# Mutating a nanobody against a DUF2521 family protein

The target was a DUF2521 family protein from Priestia.

Target sequence: MTVITTFKERRREKEMKYERKVMSGISLEKLYKEMMRYFQPLMFYSTKNNRSVEEGCLDIAVEAFLLGAKYSRFGYYGEQEEKVRARSEKEGKKLVSALFDYLSFWTEDHYELPTGDGLYMLCEAYVDGWWTEGFRFGKKRYALKLS

Starting nanobody, numbered sequentially along the chain: QVQLVESGGGLVQAGGSLRLSCAVSGRTSSIGAMGWFRQAPGKEREFVAGIDLSDGSTYVADSAKGRFTISRDNAKNSVYLQMDSLKPEDTALYYCAAAGGNLDTTKGLAGLYYYWGQGTQVTVSS

Co-folded model of the target and the binder:
Amino acid sequence: MTVITTFKERRREKEMKYERKVMSGISLEKLYKEMMRYFQPLMFYSTKNNRSVEEGCLDIAVEAFLLGAKYSRFGYYGEQEEKVRARSEKEGKKLVSALFDYLSFWTEDHYELPTGDGLYMLCEAYVDGWWTEGFRFGKKRYALKLS
Amino acid sequence: QVQLVESGGGLVQAGGSLRLSCAVSGRTSSIGAMGWFRQAPGKEREFVAGIDLSDGSTYVADSAKGRFTISRDNAKNSVYLQMDSLKPEDTALYYCAAAGGNLDTTKGLAGLYYYWGQGTQVTVSS
Repeated sequence: MTVITTFKERRREKEMKYERKVMSGISLEKLYKEMMRYFQPLMFYSTKNNRSVEEGCLDIAVEAFLLGAKYSRFGYYGEQEEKVRARSEKEGKKLVSALFDYLSFWTEDHYELPTGDGLYMLCEAYVDGWWTEGFRFGKKRYALKLS
Repeated sequence: QVQLVESGGGLVQAGGSLRLSCAVSGRTSSIGAMGWFRQAPGKEREFVAGIDLSDGSTYVADSAKGRFTISRDNAKNSVYLQMDSLKPEDTALYYCAAAGGNLDTTKGLAGLYYYWGQGTQVTVSS
């Protein structure tokens, strides 16, 4: 017998999924807030067409955060943030490309939505922002483990 | 626009094999990668295996490596998951999913798959 999950139970499961993956370094509320800040027009379009693009944006945010955290030890030992970001550049570009391809699918027929270079720049900024959050969180966590 | 229909699930004893099929119909030109995901009750959806539709490369999750093989048949617009050496831990609802980007960038990120099937149940008894 399949148990039917309520809306509240599904939201709580999502909270545990995402917040656990980032070791509580960010809240689901912040994930949604940043998603809306960058991609609000796509979220409105998605709602009108009964499509959900939010999971893709949230998954990429978590991956970007974890990527920044993965490299944070270099920053703790003194390497400049920009140089550390360059170490992960190939991985970061893969995240940007994945998000861009995903969102481009949803903007195909809507001239008011960001497309092409404009959309790519939004994806870069979104990924970079979460990379930075993860990098800074990881540095703090590494410092606490050593103290 | 794209419809995915899974089949081939069922009850099997531990150590046995099953082959899942995913029939793809509709506007398939927009699909770059396909994957199999699974979800056991009370657990998060888990990536199992994926295949890139342009170059045929595959990616199998660590939990399934050496036991599961993903393949495709372009003539039938179908993707298959061959599951060997099944364990009770493999018991789950198995979903076929499709994404627009290639496998190298999409990987196992469920949120980047925008077409999903209804799922087919796999139950492995001890």

Every structure described here, and every gain or loss in binding, was a computational estimate rather than a measurement.

Mutant 1. Binder Leu109 to Lys was called far worse for predicted binding than the starting design, the first reference. In the binder's CDR3 loop, Leu109 had rested against target Glu63. Lysine might have paired with that acid, but the mutant had no reliable docked structure in which to check.

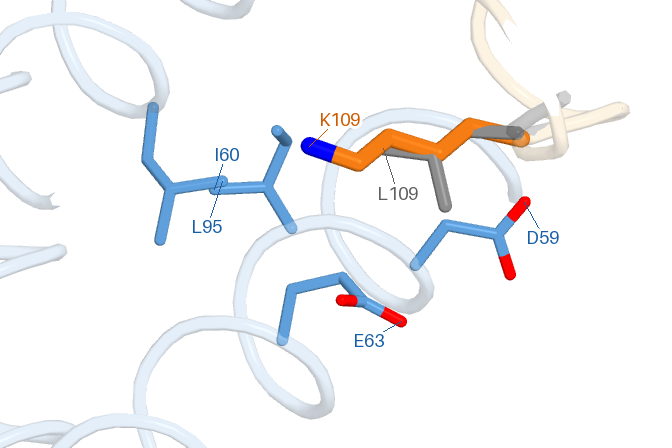
Leu109 to Lys, overlaid on the reference pose, with the old side chain gray, the new one orange, and target Asp59, Ile60, Glu63 and Leu95 blue. These views use one predicted model apiece and draw its polar contacts as dashes; a bond that most other predictions lack is treated as absent in the text.

Mutant 2. Next to the reference, the Leu109 to Pro mutant was predicted to bind far worse. It could not be placed with confidence. Proline restricts the backbone and lacks leucine's reach, so it may have distorted the loop or lost the contact with target Glu63.

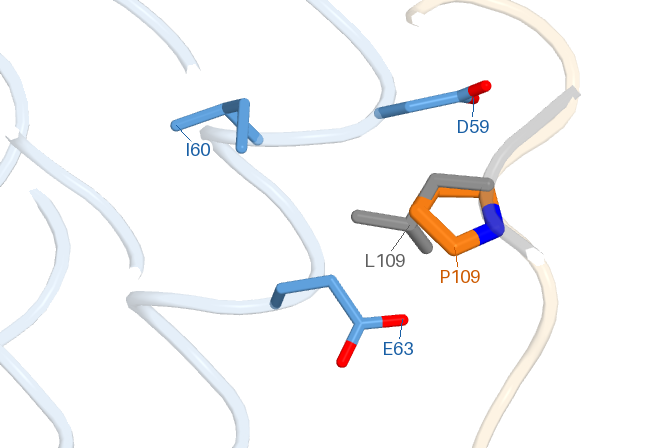
Leu109 to Pro, with target Asp59, Ile60 and Glu63.

Mutant 3. With Asp104 to Trp and Leu109 to Tyr, predicted affinity came out far behind the reference. The original CDR3 residues had supplied a salt bridge to target Lys94 and packing against target Glu63, respectively. Two bulky aromatics gave no dependable complex, and their effects could not be separated.

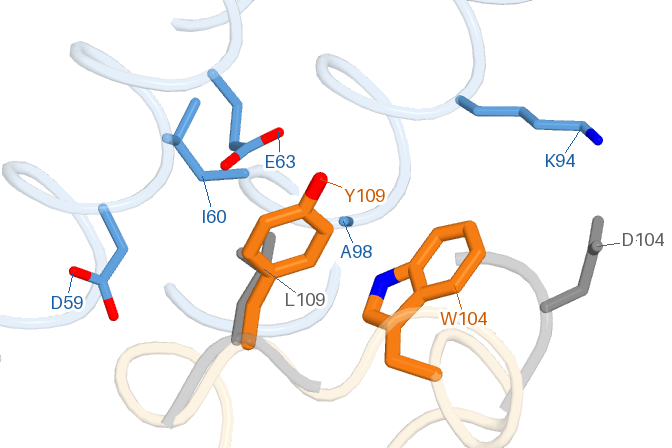
Asp104 to Trp and Leu109 to Tyr, overlaid on the reference pose, with target Asp59, Ile60, Glu63, Lys94 and Ala98.

Mutant 4. Leu53 to Trp with Leu109 to Val left computed affinity greatly diminished versus the reference. Binder Leu53, in CDR2, had made no lasting target contact, whereas Leu109 had. The shorter valine may have fallen short of target Glu63, but the binding mode was uncertain and the tryptophan could also have mattered.

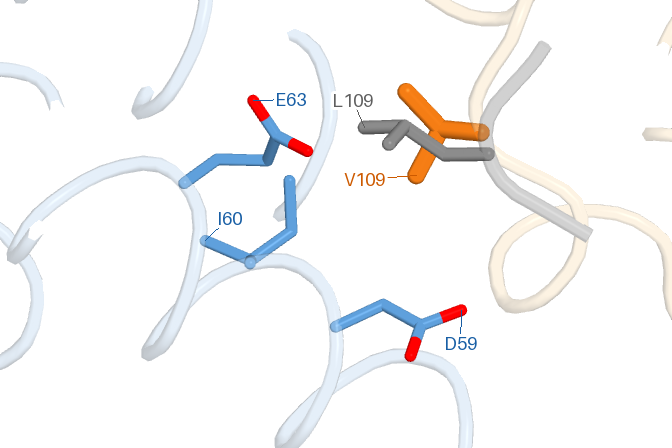
Leu109 to Val, with target Asp59, Ile60 and Glu63.

Mutant 5. With Leu109 to Gly introduced, predicted affinity fell steeply. Glycine removed the side chain that had met target Glu63, and no convincing arrangement emerged. Taken with lysine and proline, this suggested that the site suited leucine's size and nonpolar shape. The starting design remained the reference.

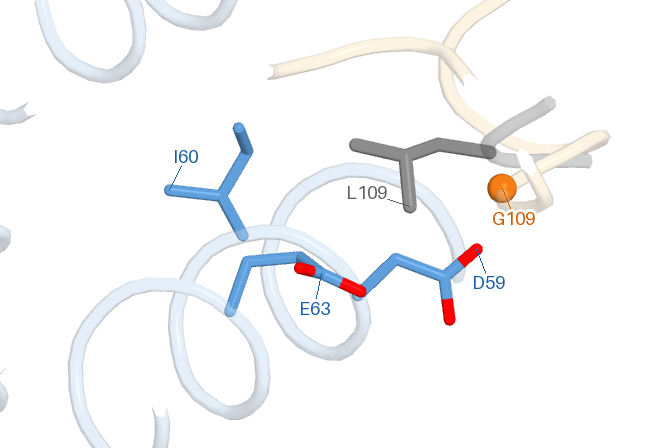
Leu109 to Gly, with target Asp59, Ile60 and Glu63.

Mutant 6. With Thr105 to Glu and Ala110 to Ser, both in CDR3, the binder was predicted to bind more tightly. Glu105 kept threonine's contact with target Ala98 and also reached Ser97, despite lying near the target's like-charged Asp101. Ala110 had only grazed target Asp59, while Ser110 hydrogen-bonded through its backbone to target Arg51. Binder Tyr114 also gained a hydrogen bond to the backbone of target Asp101. Neither mutation could be credited alone, and both entered the new reference.

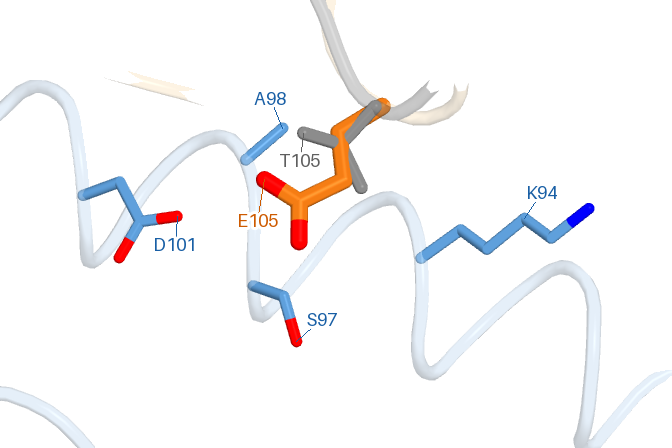
Thr105 to Glu, with target Lys94, Ser97, Ala98 and Asp101.

Mutant 7. For Tyr114 to Trp with Tyr115 to Trp, the computed call was far worse binding. Both CDR3 tyrosines had lain against target Phe105, and Tyr114 had also engaged target Tyr102 and Asp101. The larger rings may not have fitted this aromatic patch, though no trustworthy structure was available to show it.

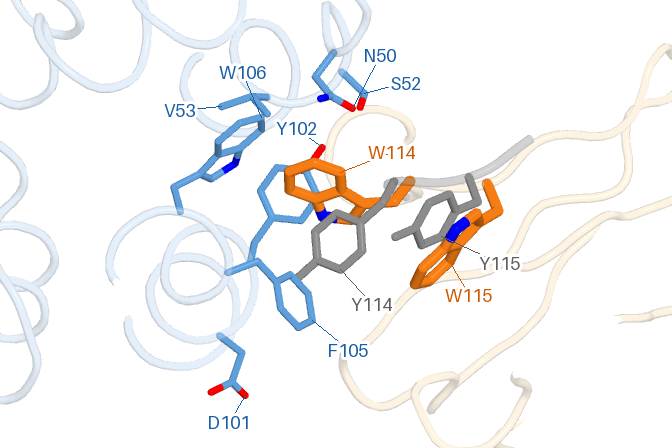
Tyr114 to Trp and Tyr115 to Trp, with target residues including Asp101, Tyr102, Phe105 and Trp106.

Mutant 8. Beside the reference, the mutant combining Asp104 to Asn and Ser110 to Gln was expected to bind much more weakly. Neutral asparagine could not keep the salt bridge to target Lys94, and the longer glutamine might have disturbed the backbone bond to target Arg51. With the docking unresolved, either explanation remained possible.

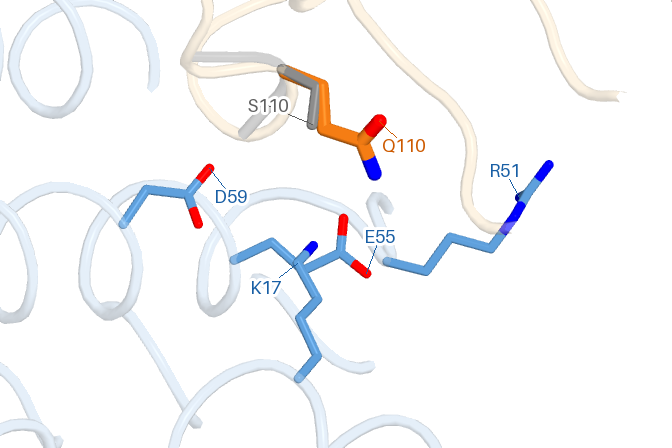
Ser110 to Gln, with target Lys17, Arg51, Glu55 and Asp59.

Mutant 9. The modelled affinity of Tyr114 to Phe came out behind the reference. The ring still met target Tyr102 and Phe105 and added Trp106, but without the hydroxyl it lost the hydrogen bond to the backbone of target Asp101. That polar link seemed to be worth more than the added packing.

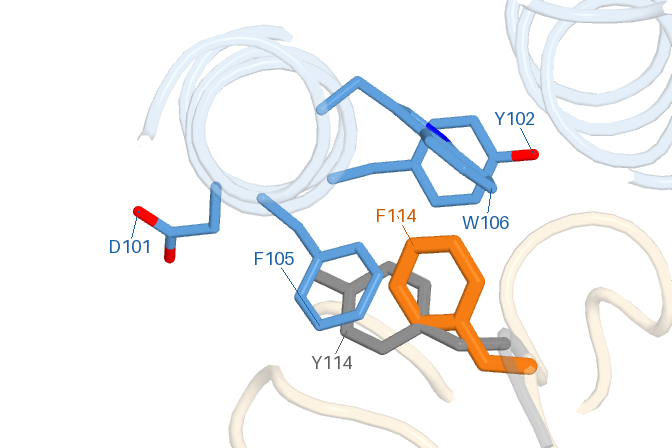
Tyr114 to Phe, with target Asp101, Tyr102, Phe105 and Trp106.

Mutant 10. Gly108 to Arg left predicted affinity improved over the reference. This CDR3 glycine had no consistent partner, whereas arginine formed a salt bridge with target Glu63, a plausible source of the gain. Its neighbours shifted too: binder Glu105 took over the packing and salt bridge with target Lys94 from Asp104, and binder Thr106 replaced Glu105 against target Ala98. Arg108 was carried forward.

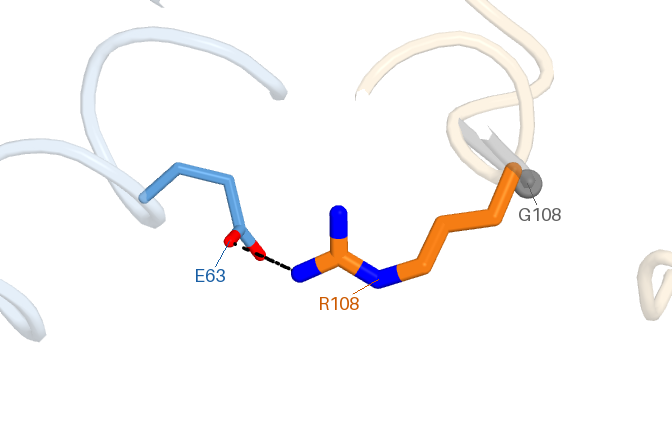
Gly108 to Arg, with target Glu63.

Mutant 11. With Tyr113 to Leu introduced, computed affinity dropped sharply. Binder Tyr113 had made no persistent contact with the target, so contacts did not explain the loss. The mutant could not be docked reliably, perhaps because the tyrosine had supported the shape of CDR3.

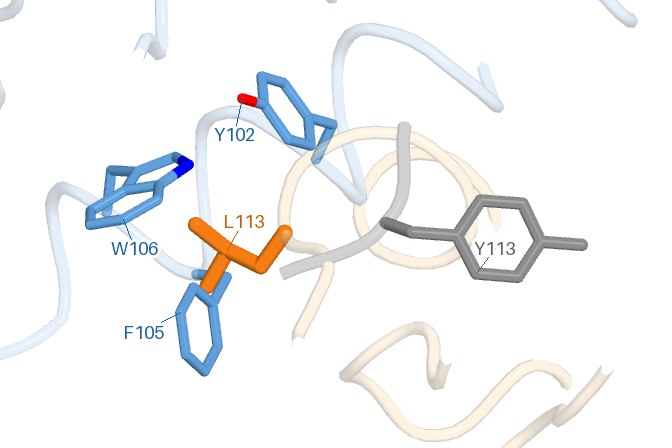
Tyr113 to Leu, overlaid on the reference pose, with target Tyr102, Phe105 and Trp106.

Mutant 12. With Thr106 to Val and Arg108 to Lys, the binder was predicted to bind far less tightly. Position 106 lost its packing against target Lys94 and Ala98, and lysine, though still positive, did not keep the bridge to target Glu63. Target Lys94 switched back to binder Asp104, while binder Glu105 returned to target Ala98, near the acidic Asp101. Both mutations looked conservative, and their shares of the loss were unknown.

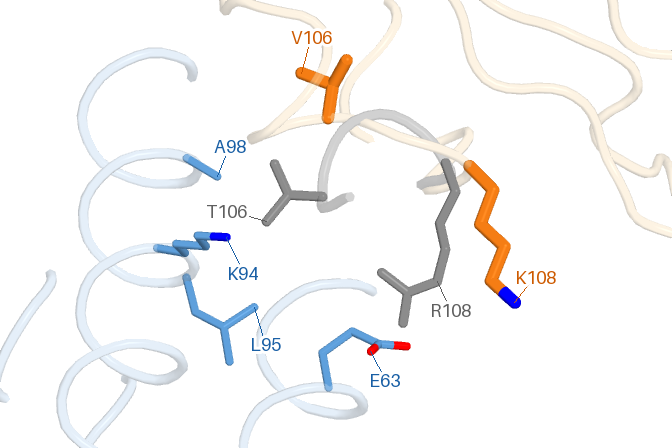
Thr106 to Val and Arg108 to Lys, with target Glu63, Lys94, Leu95 and Ala98.

Mutant 13. Ser30 to Arg with Tyr114 to His was called better for predicted binding. In CDR1, Arg30 kept serine's contact with target Phe105, hydrogen-bonded to its backbone, and formed a salt bridge with target Glu108. His114 gave up tyrosine's hydrogen bonds to target Arg51 and Asp101, but bonded to the backbone of target Tyr102 and nestled against Tyr102, Phe105 and Trp106. Binder Glu105 lost its packing with target Lys94 while keeping the salt bridge. Both mutations joined the reference, with the credit undivided.

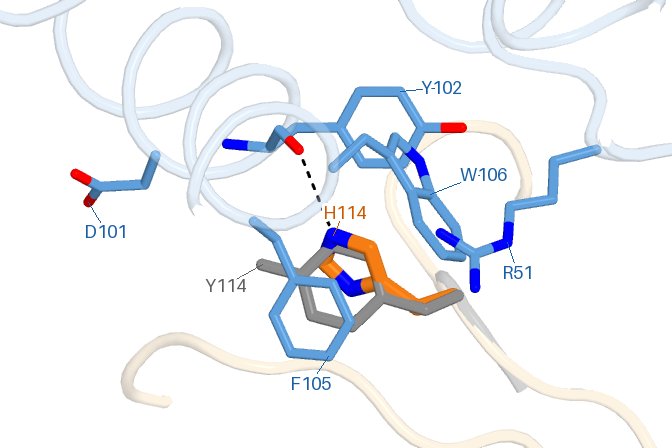
Tyr114 to His, with target Arg51, Asp101, Tyr102, Phe105 and Trp106.

Mutant 14. Compared with the reference, the Gly111 to Asn mutant was modelled as binding far worse. The backbone of this CDR3 glycine had hydrogen-bonded to the backbone of target Gly56, and to target Asp59 and Tyr102. Asparagine instead touched target Glu55 and Asp59 and bonded to the latter. Binder Leu109 lost contact with target Asp59, and framework Glu44 lost target Lys17 and Lys21, suggesting that the added side chain pushed the surfaces apart.

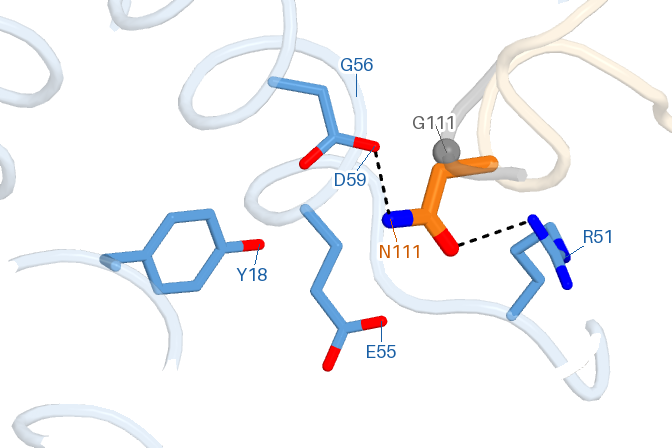
Gly111 to Asn, with target Tyr18, Arg51, Glu55, Gly56 and Asp59.

Mutant 15. The predicted affinity of Leu112 to Phe, set against the reference, came out far behind. This CDR3 leucine had sat against target Ile60 and Tyr102. Phenylalanine kept both and added target Gly56, Ala98 and Leu99, so the contacts alone did not explain the loss. The ring may have crowded a space that suited leucine.

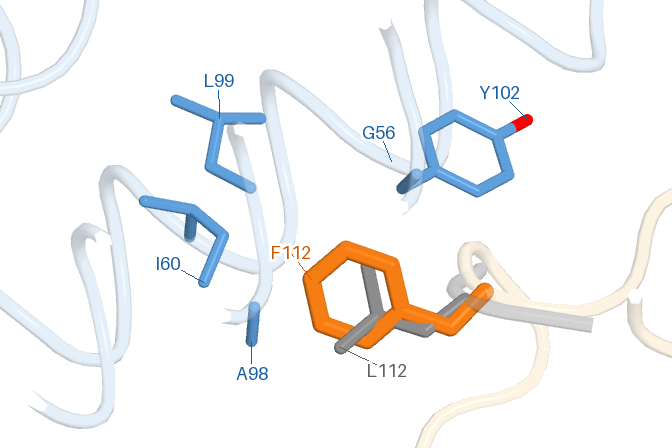
Leu112 to Phe, with target Gly56, Ile60, Ala98, Leu99 and Tyr102.

The best design overall was mutant 13, carrying Ser30 to Arg, Thr105 to Glu, Gly108 to Arg, Ala110 to Ser and Tyr114 to His. It was predicted to bind far better than the start, with a confidently modelled interface.

Final sequence: QVQLVESGGGLVQAGGSLRLSCAVSGRTSRIGAMGWFRQAPGKEREFVAGIDLSDGSTYVADSAKGRFTISRDNAKNSVYLQMDSLKPEDTALYYCAAAGGNLDETKRLSGLYHYWGQGTQVTVSS

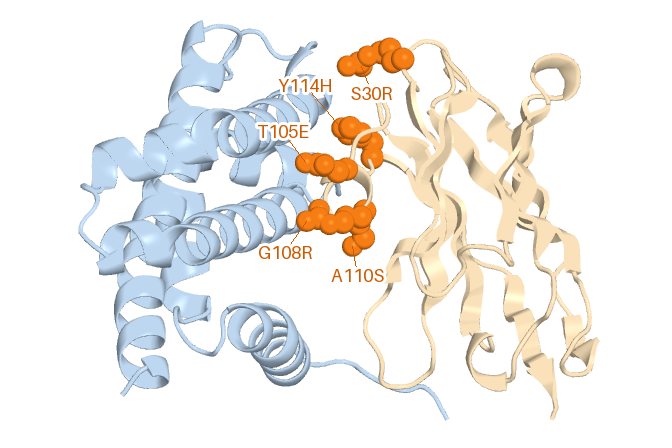
The whole final complex, with the target pale blue, the binder pale orange, and side chains that differ from the start as orange spheres.

The predictions favored a binder that laid CDR3 closely against the target's helices. They preferred leucine at 109 against target Asp59 and Glu63, glycine at 111 for backbone bonding to target Gly56, and leucine at 112 against target Ile60 and Tyr102. The target's aromatic patch of Tyr102, Phe105 and Trp106 appeared to suit a modest ring able to hydrogen-bond at binder position 114, with Tyr115 alongside.

Around that core, the favored design matched charges: binder Arg30 with target Glu108, binder Glu44 with target Lys21, binder Glu105 with target Lys94, and binder Arg108 with target Glu63. The predictions argued against replacing binder Leu109, Gly111 or Tyr113, enlarging Leu112 to phenylalanine, removing the polar group at 114, placing tryptophan at both 114 and 115, or exchanging Thr106 and Arg108 together for valine and lysine.